The target is the blue light- and temperature-regulated antirepressor YcgF from Verrucomicrobiota, or possibly one domain of it.

Target sequence: MSLVRLLYVSHLAKGCGPDELGKILEVSRRNNRKNGVTGALCYSARGFLQCLEGPAAAVNQLYRTIARDDRHLDVTLLDYADIQTRAFGDWSMAYVREDEIDRKILKRIRGAESFDPFDMAAGEAMDLLKEVVRERKEFLARQQAASED

The binder is an antibody Fv, with its heavy and light chains each numbered sequentially.

Starting design: VH: DVQLQESGPSLVKPSQTLSLTCSVTGDSILLYGWSWIRKFPGNRLEYMGFVDYDGKTYYNPSLKSRISITRDTSKNQYYLDLNSVTTEDTATYYCANFTLKYWGQGTLVTVSA VL: DIVLTQSPATLSVTPGNSVSLSCRASQSVGTSLHWYQQKSHESPRLLIKYADRLESGIPSRFSGSGSGTDFTLSINSVETEDFGMYFCQQYNRALSTFGGGTKLEIK

Here is the predicted structure of the unmutated complex.
């Protein structure tokens, strides 16, 4: 059974605000857990950047659903590849909001302090997602340890 | 624009539970983590804890046995319960988003017999 | 717990002069140190994120520097609207903590 990674960007349709995005994320996490899909999503006013990892059939079906969803505009595939290991295997869908990204990460990867997913090469976008999710995981682990103390 | 508003009692008796509500407009509580902070007389700020966007909670260890942060996603509200209060819990209580960019106006709660 | 020590506790300044406020952490917080202003009867206002990043809408006379344990907030040519309390805050390690504050007041 081959694992694949799919990386795409899109715009949020007009009239689709934070309430709708919150509901999408809840449903996404539940369905992804059921279908063996993992990934990460970074969101800004300028667009979505999302990585999906899992069995090819599940990932391909999910991408077709996203491409037909009228809440996503300008859906653009950045990369699709066979993989041996998941980058986001601990997450049914990691979520990072643009204003929570350390600007020094953006500067290191892009040479700039702003996030524009439609202006990123696939390698840059993947590096960004990996770095911000790693930082979030480490942060939450420290908070959990402090709370248990 | 994101706006936060605290509501609840201004006076609580010792040993009771202090219960506050934060109402959020302009964003979904599902898309952020949300915090409670308090400021004591004398201008000392204390971070009390937060609830993350997936509902998991993280509390200041000094409050862990007494604090509960919960939310109601259908009302776009989150809550603070602080049990067994004493006069040392007298403070101005603020709700804020996780990164402390957006703050409520603050509500003074006095704990007195 | 990470203790943030702010100095001086009070700083008196004539408008037009420049000042620097210090925040020292008991352990390294990397660049995860943030600065807030709180005027009387107002909520805290975020000025600087990640040690040196000016928040949108904050006047450019405010700047921040430092990393690790030593951090500085600078105000170039203080204006009368700048008087009030200033707090530093970290959330790199353990649960977030705040400094004790510096009161900026008119000389």
């Amino acid at each position: 059974m081959s694992l694949v990674r799919l990386l795409y960007v899109s715009h949020l349709a007009k009239g689709c605000g934070p309430d709708e995005l919150g509901k999408i994320l809840e449903v996404s996490r539940r369905n992804n857990r059921k279908n063996g899909v993992t990934g990460a999503l970074c969101y800004s006013a300028r667009g979505f950047l999302q990585c999906l990892e899992g069995p090819a059939a599940a990932v391909n079906q999910l991408y077709r659903t996203i491409a037909r969803d009228d809440r996503h505009l300008d859906v653009t595939l950045l990369d699709y590849a066979d993989i041996q290991t998941r980058a986001f295997g601990d997450w049914s869908m990691a979520y990072v909001r643009e204003d929570e990204i350390d600007r020094k990460i953006l500067k290191r990867i892009r040479g700039a302090e702003s996030f524009d997913p439609f202006d990123m090469a696939a390698g840059e976008a993947m590096d960004l997602l990996k770095e911000v999710v790693r930082e979030r995981k480490e942060f939450l682990a420290r908070q959990q340890a402090a709370s248990e103390d | 624009d994101v706006q936060l508003q605290e509501s609840g009692p201004s006076l609580v008796k010792p040993s009771q539970t202090l219960s506050l509500t934060c109402s959020v407009t302009g964003d979904s509580i599902l898309l952020y983590g949300w915090s409670w902070i308090r400021k004591f007389p004398g201008n000392r700020l204390e971070y009390m804890g937060f609830v993350d966007y997936d509902g998991k909670t993280y509390y200041n260890p000094s409050l862990k046995s007494r604090i509960s942060i919960t939310r109601d996603t259908s009302k776009n509200q989150y809550y603070l319960d602080l049990n067994s209060v004493t006069t040392e819990d007298t403070a101005t209580y603020y709700c804020a988003n996780f990164t402390l960019k957006y703050w409520g106006q603050g509500t003074l709660v006095t704990v007195s017999a | 717990d990470i203790v943030l020590t702010q100095s001086p506790a009070t700083l008196s300044v004539t408008p037009g002069n420049s000042v620097s406020l210090s925040c020292r952490a008991s352990q390294s917080v990397g660049t995860s140190l943030h600065w807030y202003q709180q005027k009387s009867h107002e909520s805290p206002r975020l000025l600087i994120k990640y040690a040196d990043r000016l928040e949108s809408g904050i006047p450019s006379r405010f700047s921040g520097s430092g990393s690790g344990t030593d951090f500085t907030l600078s105000i170039n040519s203080v204006e009368t609207e700048d008087f009030g309390m200033y707090f530093c805050q970290q959330y790199n390690r353990a649960l977030s903590t705040f400094g004790g504050g510096t009161k900026l007041e008119i000389k």

The site on the target has three parts. A helix running through Pro18, Gly22 and Arg29 lies beside a strand bearing Tyr95 and Arg97. Next comes a charged stretch from Asp99 to Lys104, and a helix near the C-terminus presents Arg136, Phe139, Leu140 and Gln143. Every structure and every effect on binding described here comes from computation, not from experiment.

## Step 1: heavy Ser28

Heavy Ser28Arg is expected to hurt binding severely. The serine, in CDR-H1, rests against target Pro18, whereas the arginine variant cannot be placed on the target with confidence. A long, charged side chain may be too much for this spot. The starting design remains the working design.

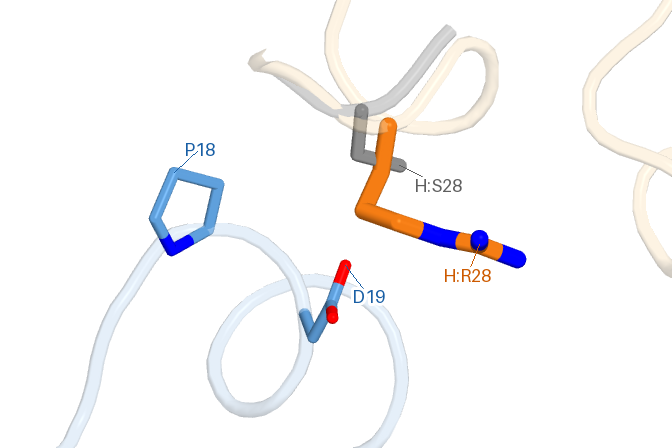
Heavy Ser28Arg beside target Pro18 and Asp19, with the old side chain in gray, the new one in orange and target residues in blue. Only one of the repeated predictions is pictured each time, with dashes for its possible hydrogen bonds; only those that persist from model to model count as bonds in the text.

## Step 2: heavy Leu31 and light Arg53

Together, heavy Leu31Ile and light Arg53Lys are expected to hurt badly. Heavy Leu31 nestles among target Pro18, Leu21, Gly22 and Tyr95, and its backbone hydrogen-bonds to Arg97. Light Arg53, in CDR-L2, lies against the like-charged target Arg103.

Isoleucine branches closer to the backbone than leucine, and lysine keeps the positive charge. With no reliable model of the complex, neither can be singled out, and both are discarded.

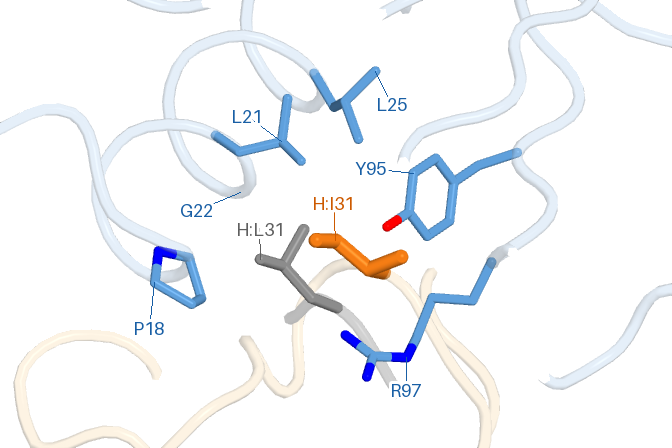
Heavy Leu31Ile with target Pro18, Leu21, Gly22, Leu25, Tyr95 and Arg97.

## Step 3: heavy Asp54 and light Tyr91

Heavy Asp54Thr with light Tyr91Phe is also expected to hurt greatly. The aspartate, in CDR-H2, only grazes target Arg29, while the tyrosine, in CDR-L3, leans on target Phe139. One edit removes a charge and the other a hydroxyl. The variant's placement is uncertain, and the old contacts do not explain so large a loss. The working design is unchanged.

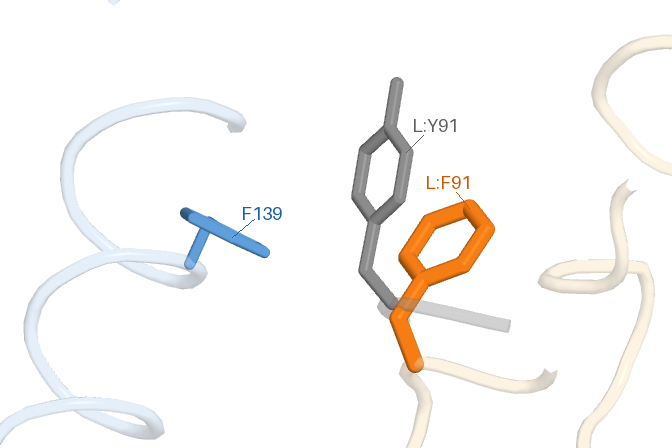
Light Tyr91Phe near target Phe139, with the variant laid onto the earlier design's pose.

## Step 4: light Arg53

Light Arg53Thr is expected to help. Threonine still touches target Arg103, but no longer brings a positive charge against it. Nearby, light Tyr50 gains a backbone hydrogen bond to target Lys104. Relief of repulsion is the likely explanation, and it is something the lysine of step 2 could not offer. The edit enters the working design.

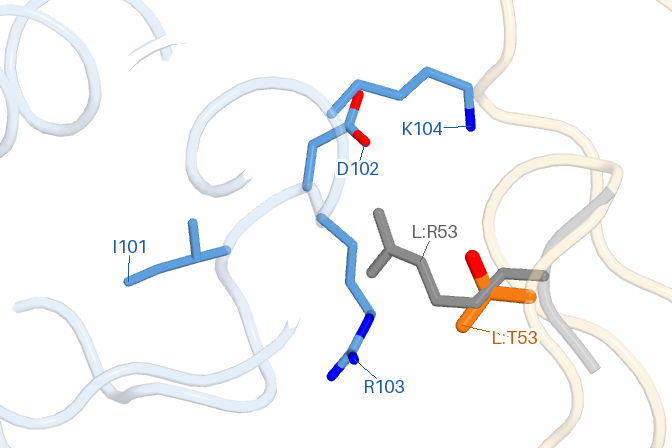
Light Arg53Thr facing target Ile101, Asp102, Arg103 and Lys104.

## Step 5: heavy Thr99 and light Leu95

The pair heavy Thr99Ile and light Leu95Pro is expected to help. In CDR-H3, the threonine only brushes target Glu100, whereas the larger isoleucine settles against target Asp99. In CDR-L3, the leucine's faint contact with target Gln143 disappears, and the proline makes no lasting contact of its own.

The neighboring light Ala94 trades its backbone hydrogen bond to Gln143 for packing, and light Lys49 gains a hydrogen bond to the backbone of target Asp99. Added contact surface or a stiffer loop could account for the gain. Both edits are carried forward.

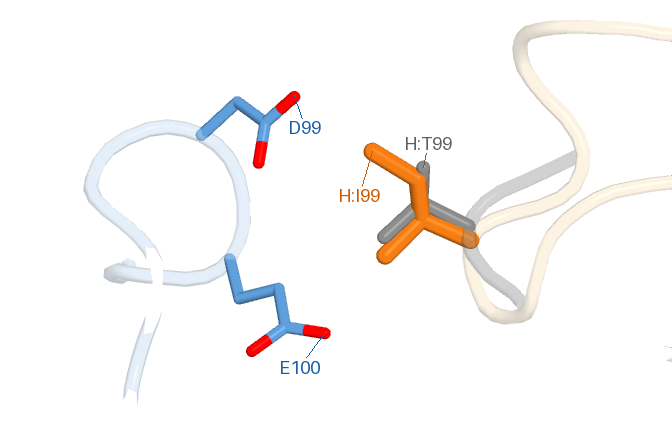
Heavy Thr99Ile beside target Asp99 and Glu100.

## Step 6: light Tyr91 and Arg93

Light Tyr91Asn and light Arg93Gln, made together, are expected to help further. Asparagine keeps the contact with target Phe139, so that contact does not require a ring. Glutamine lightly touches target Arg142, where the arginine had no stable partner.

Two hydrogen bonds are lost, from light Lys49 to the backbone of target Asp99 and from the backbone of light Leu54 to target Arg103. The contacts do not readily explain the gain, though removing positive charge near Arg142 may contribute. The working design takes both edits.

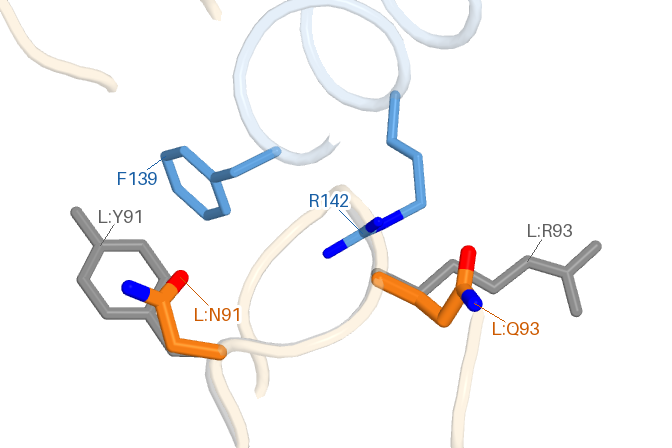
Light Tyr91Asn and Arg93Gln with target Phe139 and Arg142.

## Step 7: heavy Tyr32

Heavy Tyr32Gly is expected to make little difference. The tyrosine, in CDR-H1, lies against target Arg97 and Glu100 and hydrogen-bonds to Asp99. Glycine has only glancing contact with target Tyr95 and Glu100, but heavy Phe98 now reaches Glu100 and may partly compensate. A well-connected side chain can thus be dispensable. With nothing gained, the working design keeps Tyr32.

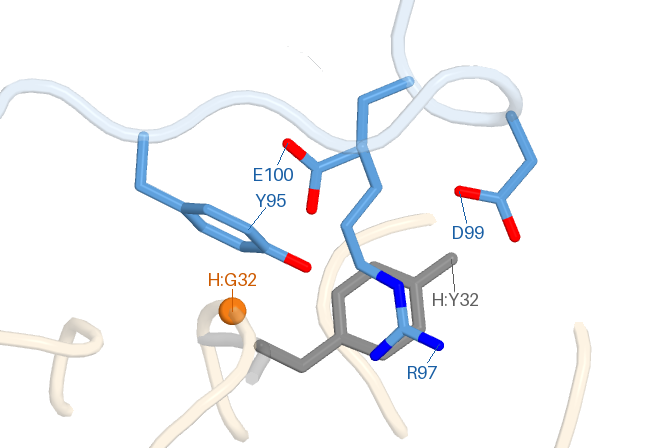
Heavy Tyr32Gly with target Tyr95, Arg97, Asp99 and Glu100.

## Step 8: heavy Leu31 and Tyr53

Combining heavy Leu31Gly with heavy Tyr53Phe is expected to hurt. In the working design, Leu31 packs against target Pro18, Leu21, Gly22 and Leu25, with backbone hydrogen bonds to Tyr95 and Arg97. Glycine retains only the bond to Arg97. In CDR-H2, phenylalanine preserves the tyrosine's packing on target Arg29 and Tyr95 but has no hydroxyl for the Tyr95 backbone.

Either the lost nonpolar packing or the lost hydrogen bonds could be responsible. Neither edit is kept.

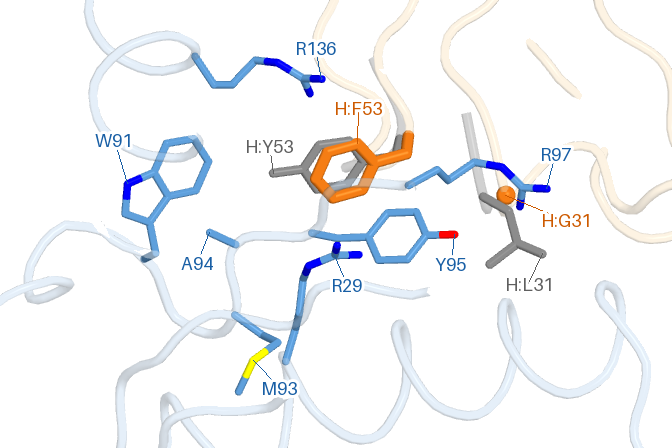
Heavy Tyr53Phe and Leu31Gly near target Arg29, Met93, Tyr95, Arg97 and Arg136.

## Step 9: heavy Tyr32 and light Asp52

Heavy Tyr32Glu with light Asp52Asn is expected to hurt sharply. The glutamate forms a salt bridge with target Arg97, but also sits close to the negative Glu100. In CDR-L2, the asparagine gives up the aspartate's salt bridge to target Lys104.

Heavy Leu31 loses both backbone hydrogen bonds too, although heavy Asp54 gains a salt bridge to target Arg29. The new charge pairs apparently cannot offset the repulsion and lost contacts, and the two edits are dropped.

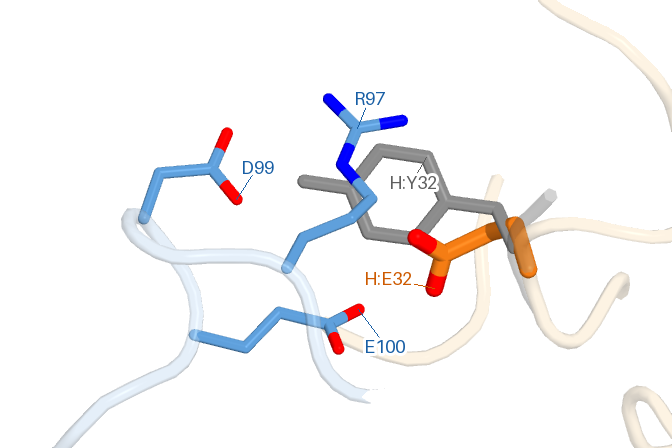
Heavy Tyr32Glu among target Arg97, Asp99 and Glu100.

## Step 10: heavy Tyr32 and Ile99

Heavy Tyr32Gly plus heavy Ile99Thr is expected to leave binding about level. Glycine again gives up the tyrosine's contacts and just skims target Tyr95 and Glu100. The isoleucine by now touches both target Asp99 and Glu100, and threonine keeps only the latter. Since glycine alone is also neutral, the isoleucine seems to add little in this setting. The working design stays as it is.

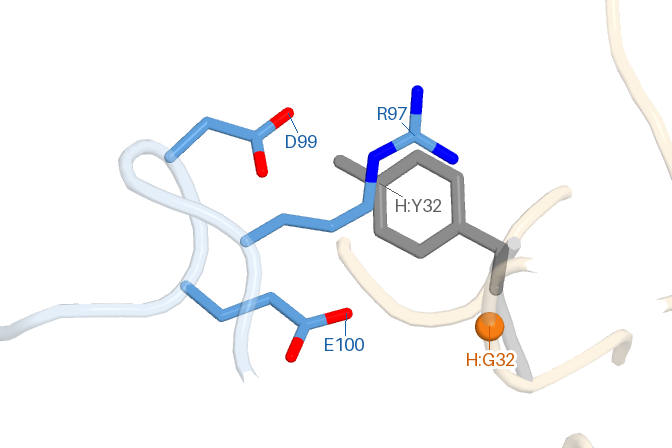
Heavy Tyr32Gly near target Arg97, Asp99 and Glu100.

## Step 11: heavy Ser28 and light Tyr50

Heavy Ser28Phe and light Tyr50Glu are jointly expected to hurt a great deal. The phenylalanine meets target Gly22 in place of Pro18. The glutamate holds none of the contacts of light Tyr50, which packs on target Asp102, hydrogen-bonds to the Glu100 backbone and binds Lys104 through its own backbone.

The salt bridge from heavy Asp52 to target Arg136 also breaks. Bulk at heavy 28 would fit step 1, but an acid beside the target's acidic residues is also a plausible cause. Both edits are set aside.

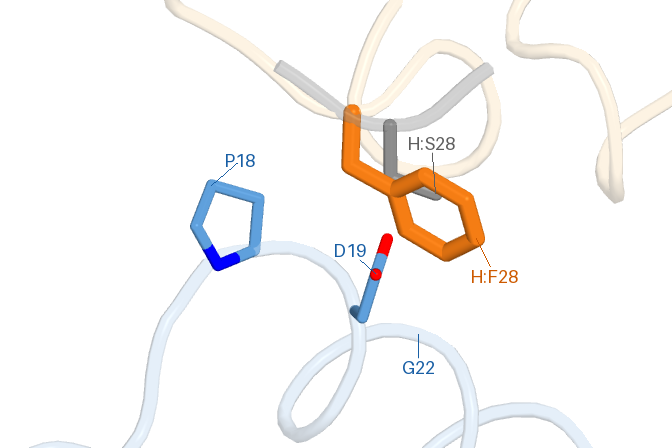
Heavy Ser28Phe beside target Pro18, Asp19 and Gly22.

## Step 12: heavy Tyr32

Heavy Tyr32Gln is expected to have no appreciable effect. Glutamine still packs on target Arg97, while the contacts with Asp99 and Glu100 lapse. Like glycine, it suggests that this position tolerates quite different uncharged residues. Tyrosine stays in the working design.

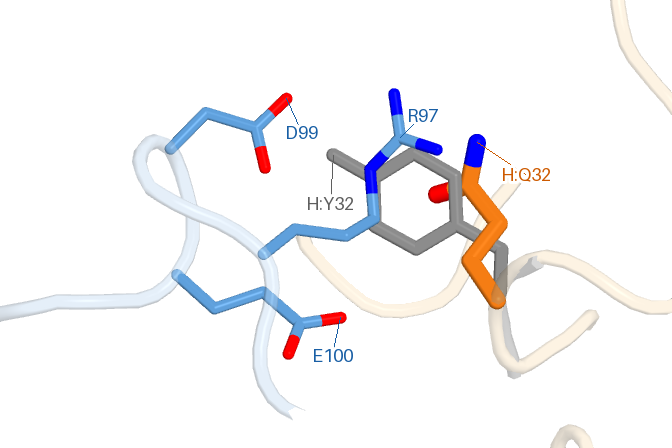
Heavy Tyr32Gln with target Arg97, Asp99 and Glu100.

## Step 13: heavy Asp52 and light Leu54

Heavy Asp52Arg, paired with light Leu54Phe, is expected to hurt severely. The aspartate, in CDR-H2, forms a salt bridge with target Arg136, while the leucine, in CDR-L2, hardly reaches target Arg103. No dependable structure emerges for the variant. Turning an attraction into a likely repulsion is the more obvious suspect, though the phenylalanine is not tested alone. Neither edit is adopted.

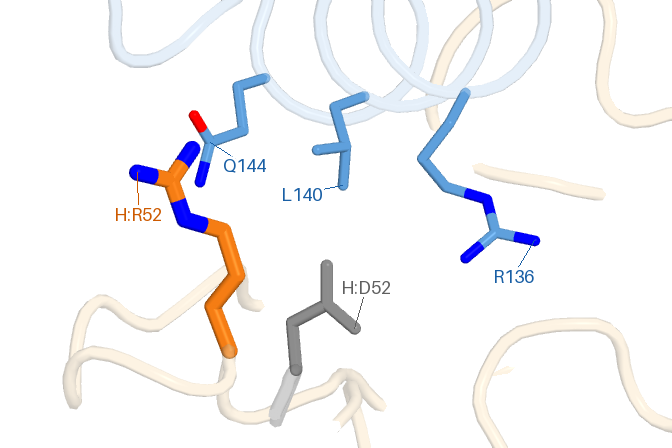
Heavy Asp52Arg near target Arg136, Leu140 and Gln144.

## Step 14: heavy Leu31

Heavy Leu31Phe is expected to hurt greatly. The ring still contacts target Pro18, Leu21 and Leu25 and adds packing on Tyr95, but the contact with Gly22 and both backbone hydrogen bonds disappear. The larger side chain probably holds the loop away from the target's strand, so shape seems to matter here as well as hydrophobicity. Leucine is retained.

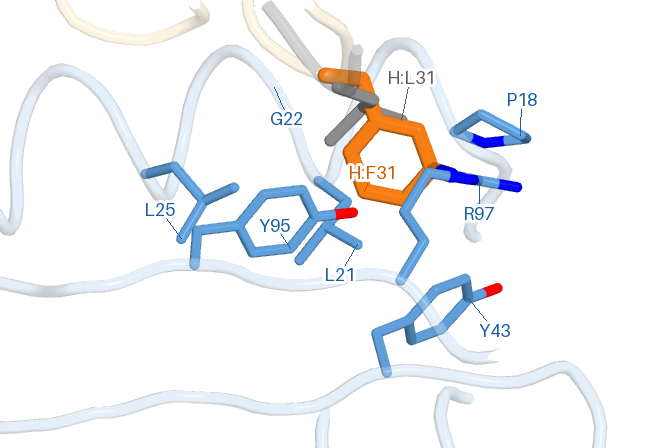
Heavy Leu31Phe among target Pro18, Leu21, Gly22, Leu25, Tyr95 and Arg97.

## What the predictions favor

The best design is the one reached in step 6, carrying heavy Thr99Ile and light Arg53Thr, Tyr91Asn, Arg93Gln and Leu95Pro. Its interface is modelled with confidence, and it is predicted to bind far better than the starting design.

Final design: VH: DVQLQESGPSLVKPSQTLSLTCSVTGDSILLYGWSWIRKFPGNRLEYMGFVDYDGKTYYNPSLKSRISITRDTSKNQYYLDLNSVTTEDTATYYCANFILKYWGQGTLVTVSA VL: DIVLTQSPATLSVTPGNSVSLSCRASQSVGTSLHWYQQKSHESPRLLIKYADTLESGIPSRFSGSGSGTDFTLSINSVETEDFGMYFCQQNNQAPSTFGGGTKLEIK

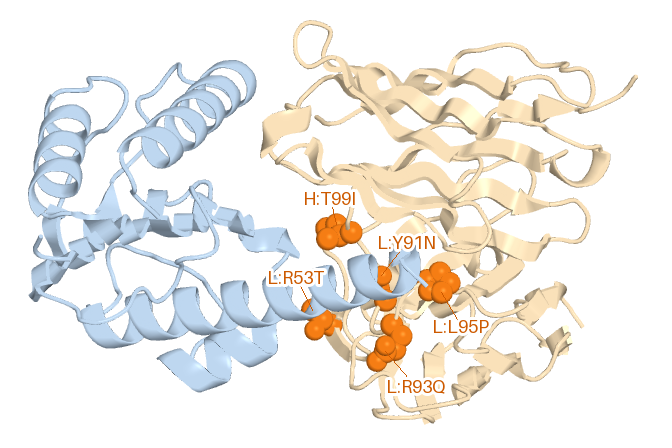
The whole final complex, with the target in pale blue, the binder in pale orange and the side chains that differ from the start as orange spheres.

On the heavy chain, the predictions favor leucine at 31, fitted between the target's helix and strand with its backbone hydrogen bonds intact, and a small residue at 28 beside target Pro18. Heavy Tyr53 bonds to the same strand, while heavy Phe50, Tyr58 and Phe98 cover the helix around target Phe139 and Leu140. Heavy 32 accepts tyrosine, glutamine or glycine.

The target's basic residues appear to want acidic or neutral partners. The favored design has heavy Asp27 at target Arg97, heavy Asp52 at Arg136, light Asp52 at Lys104 and a small, uncharged light Thr53 at Arg103. It also keeps light Tyr50 along the charged stretch, and Asn91, Gln93 and Pro95 in CDR-L3. Apart from Thr53, these residues are supported only by modelled contacts or paired edits.

The clearest things to avoid are phenylalanine at heavy 31, arginine at heavy 28 and positive charge at light 53. Paired edits also caution against a basic residue facing target Arg136 and new acids near target Glu100 and Asp102.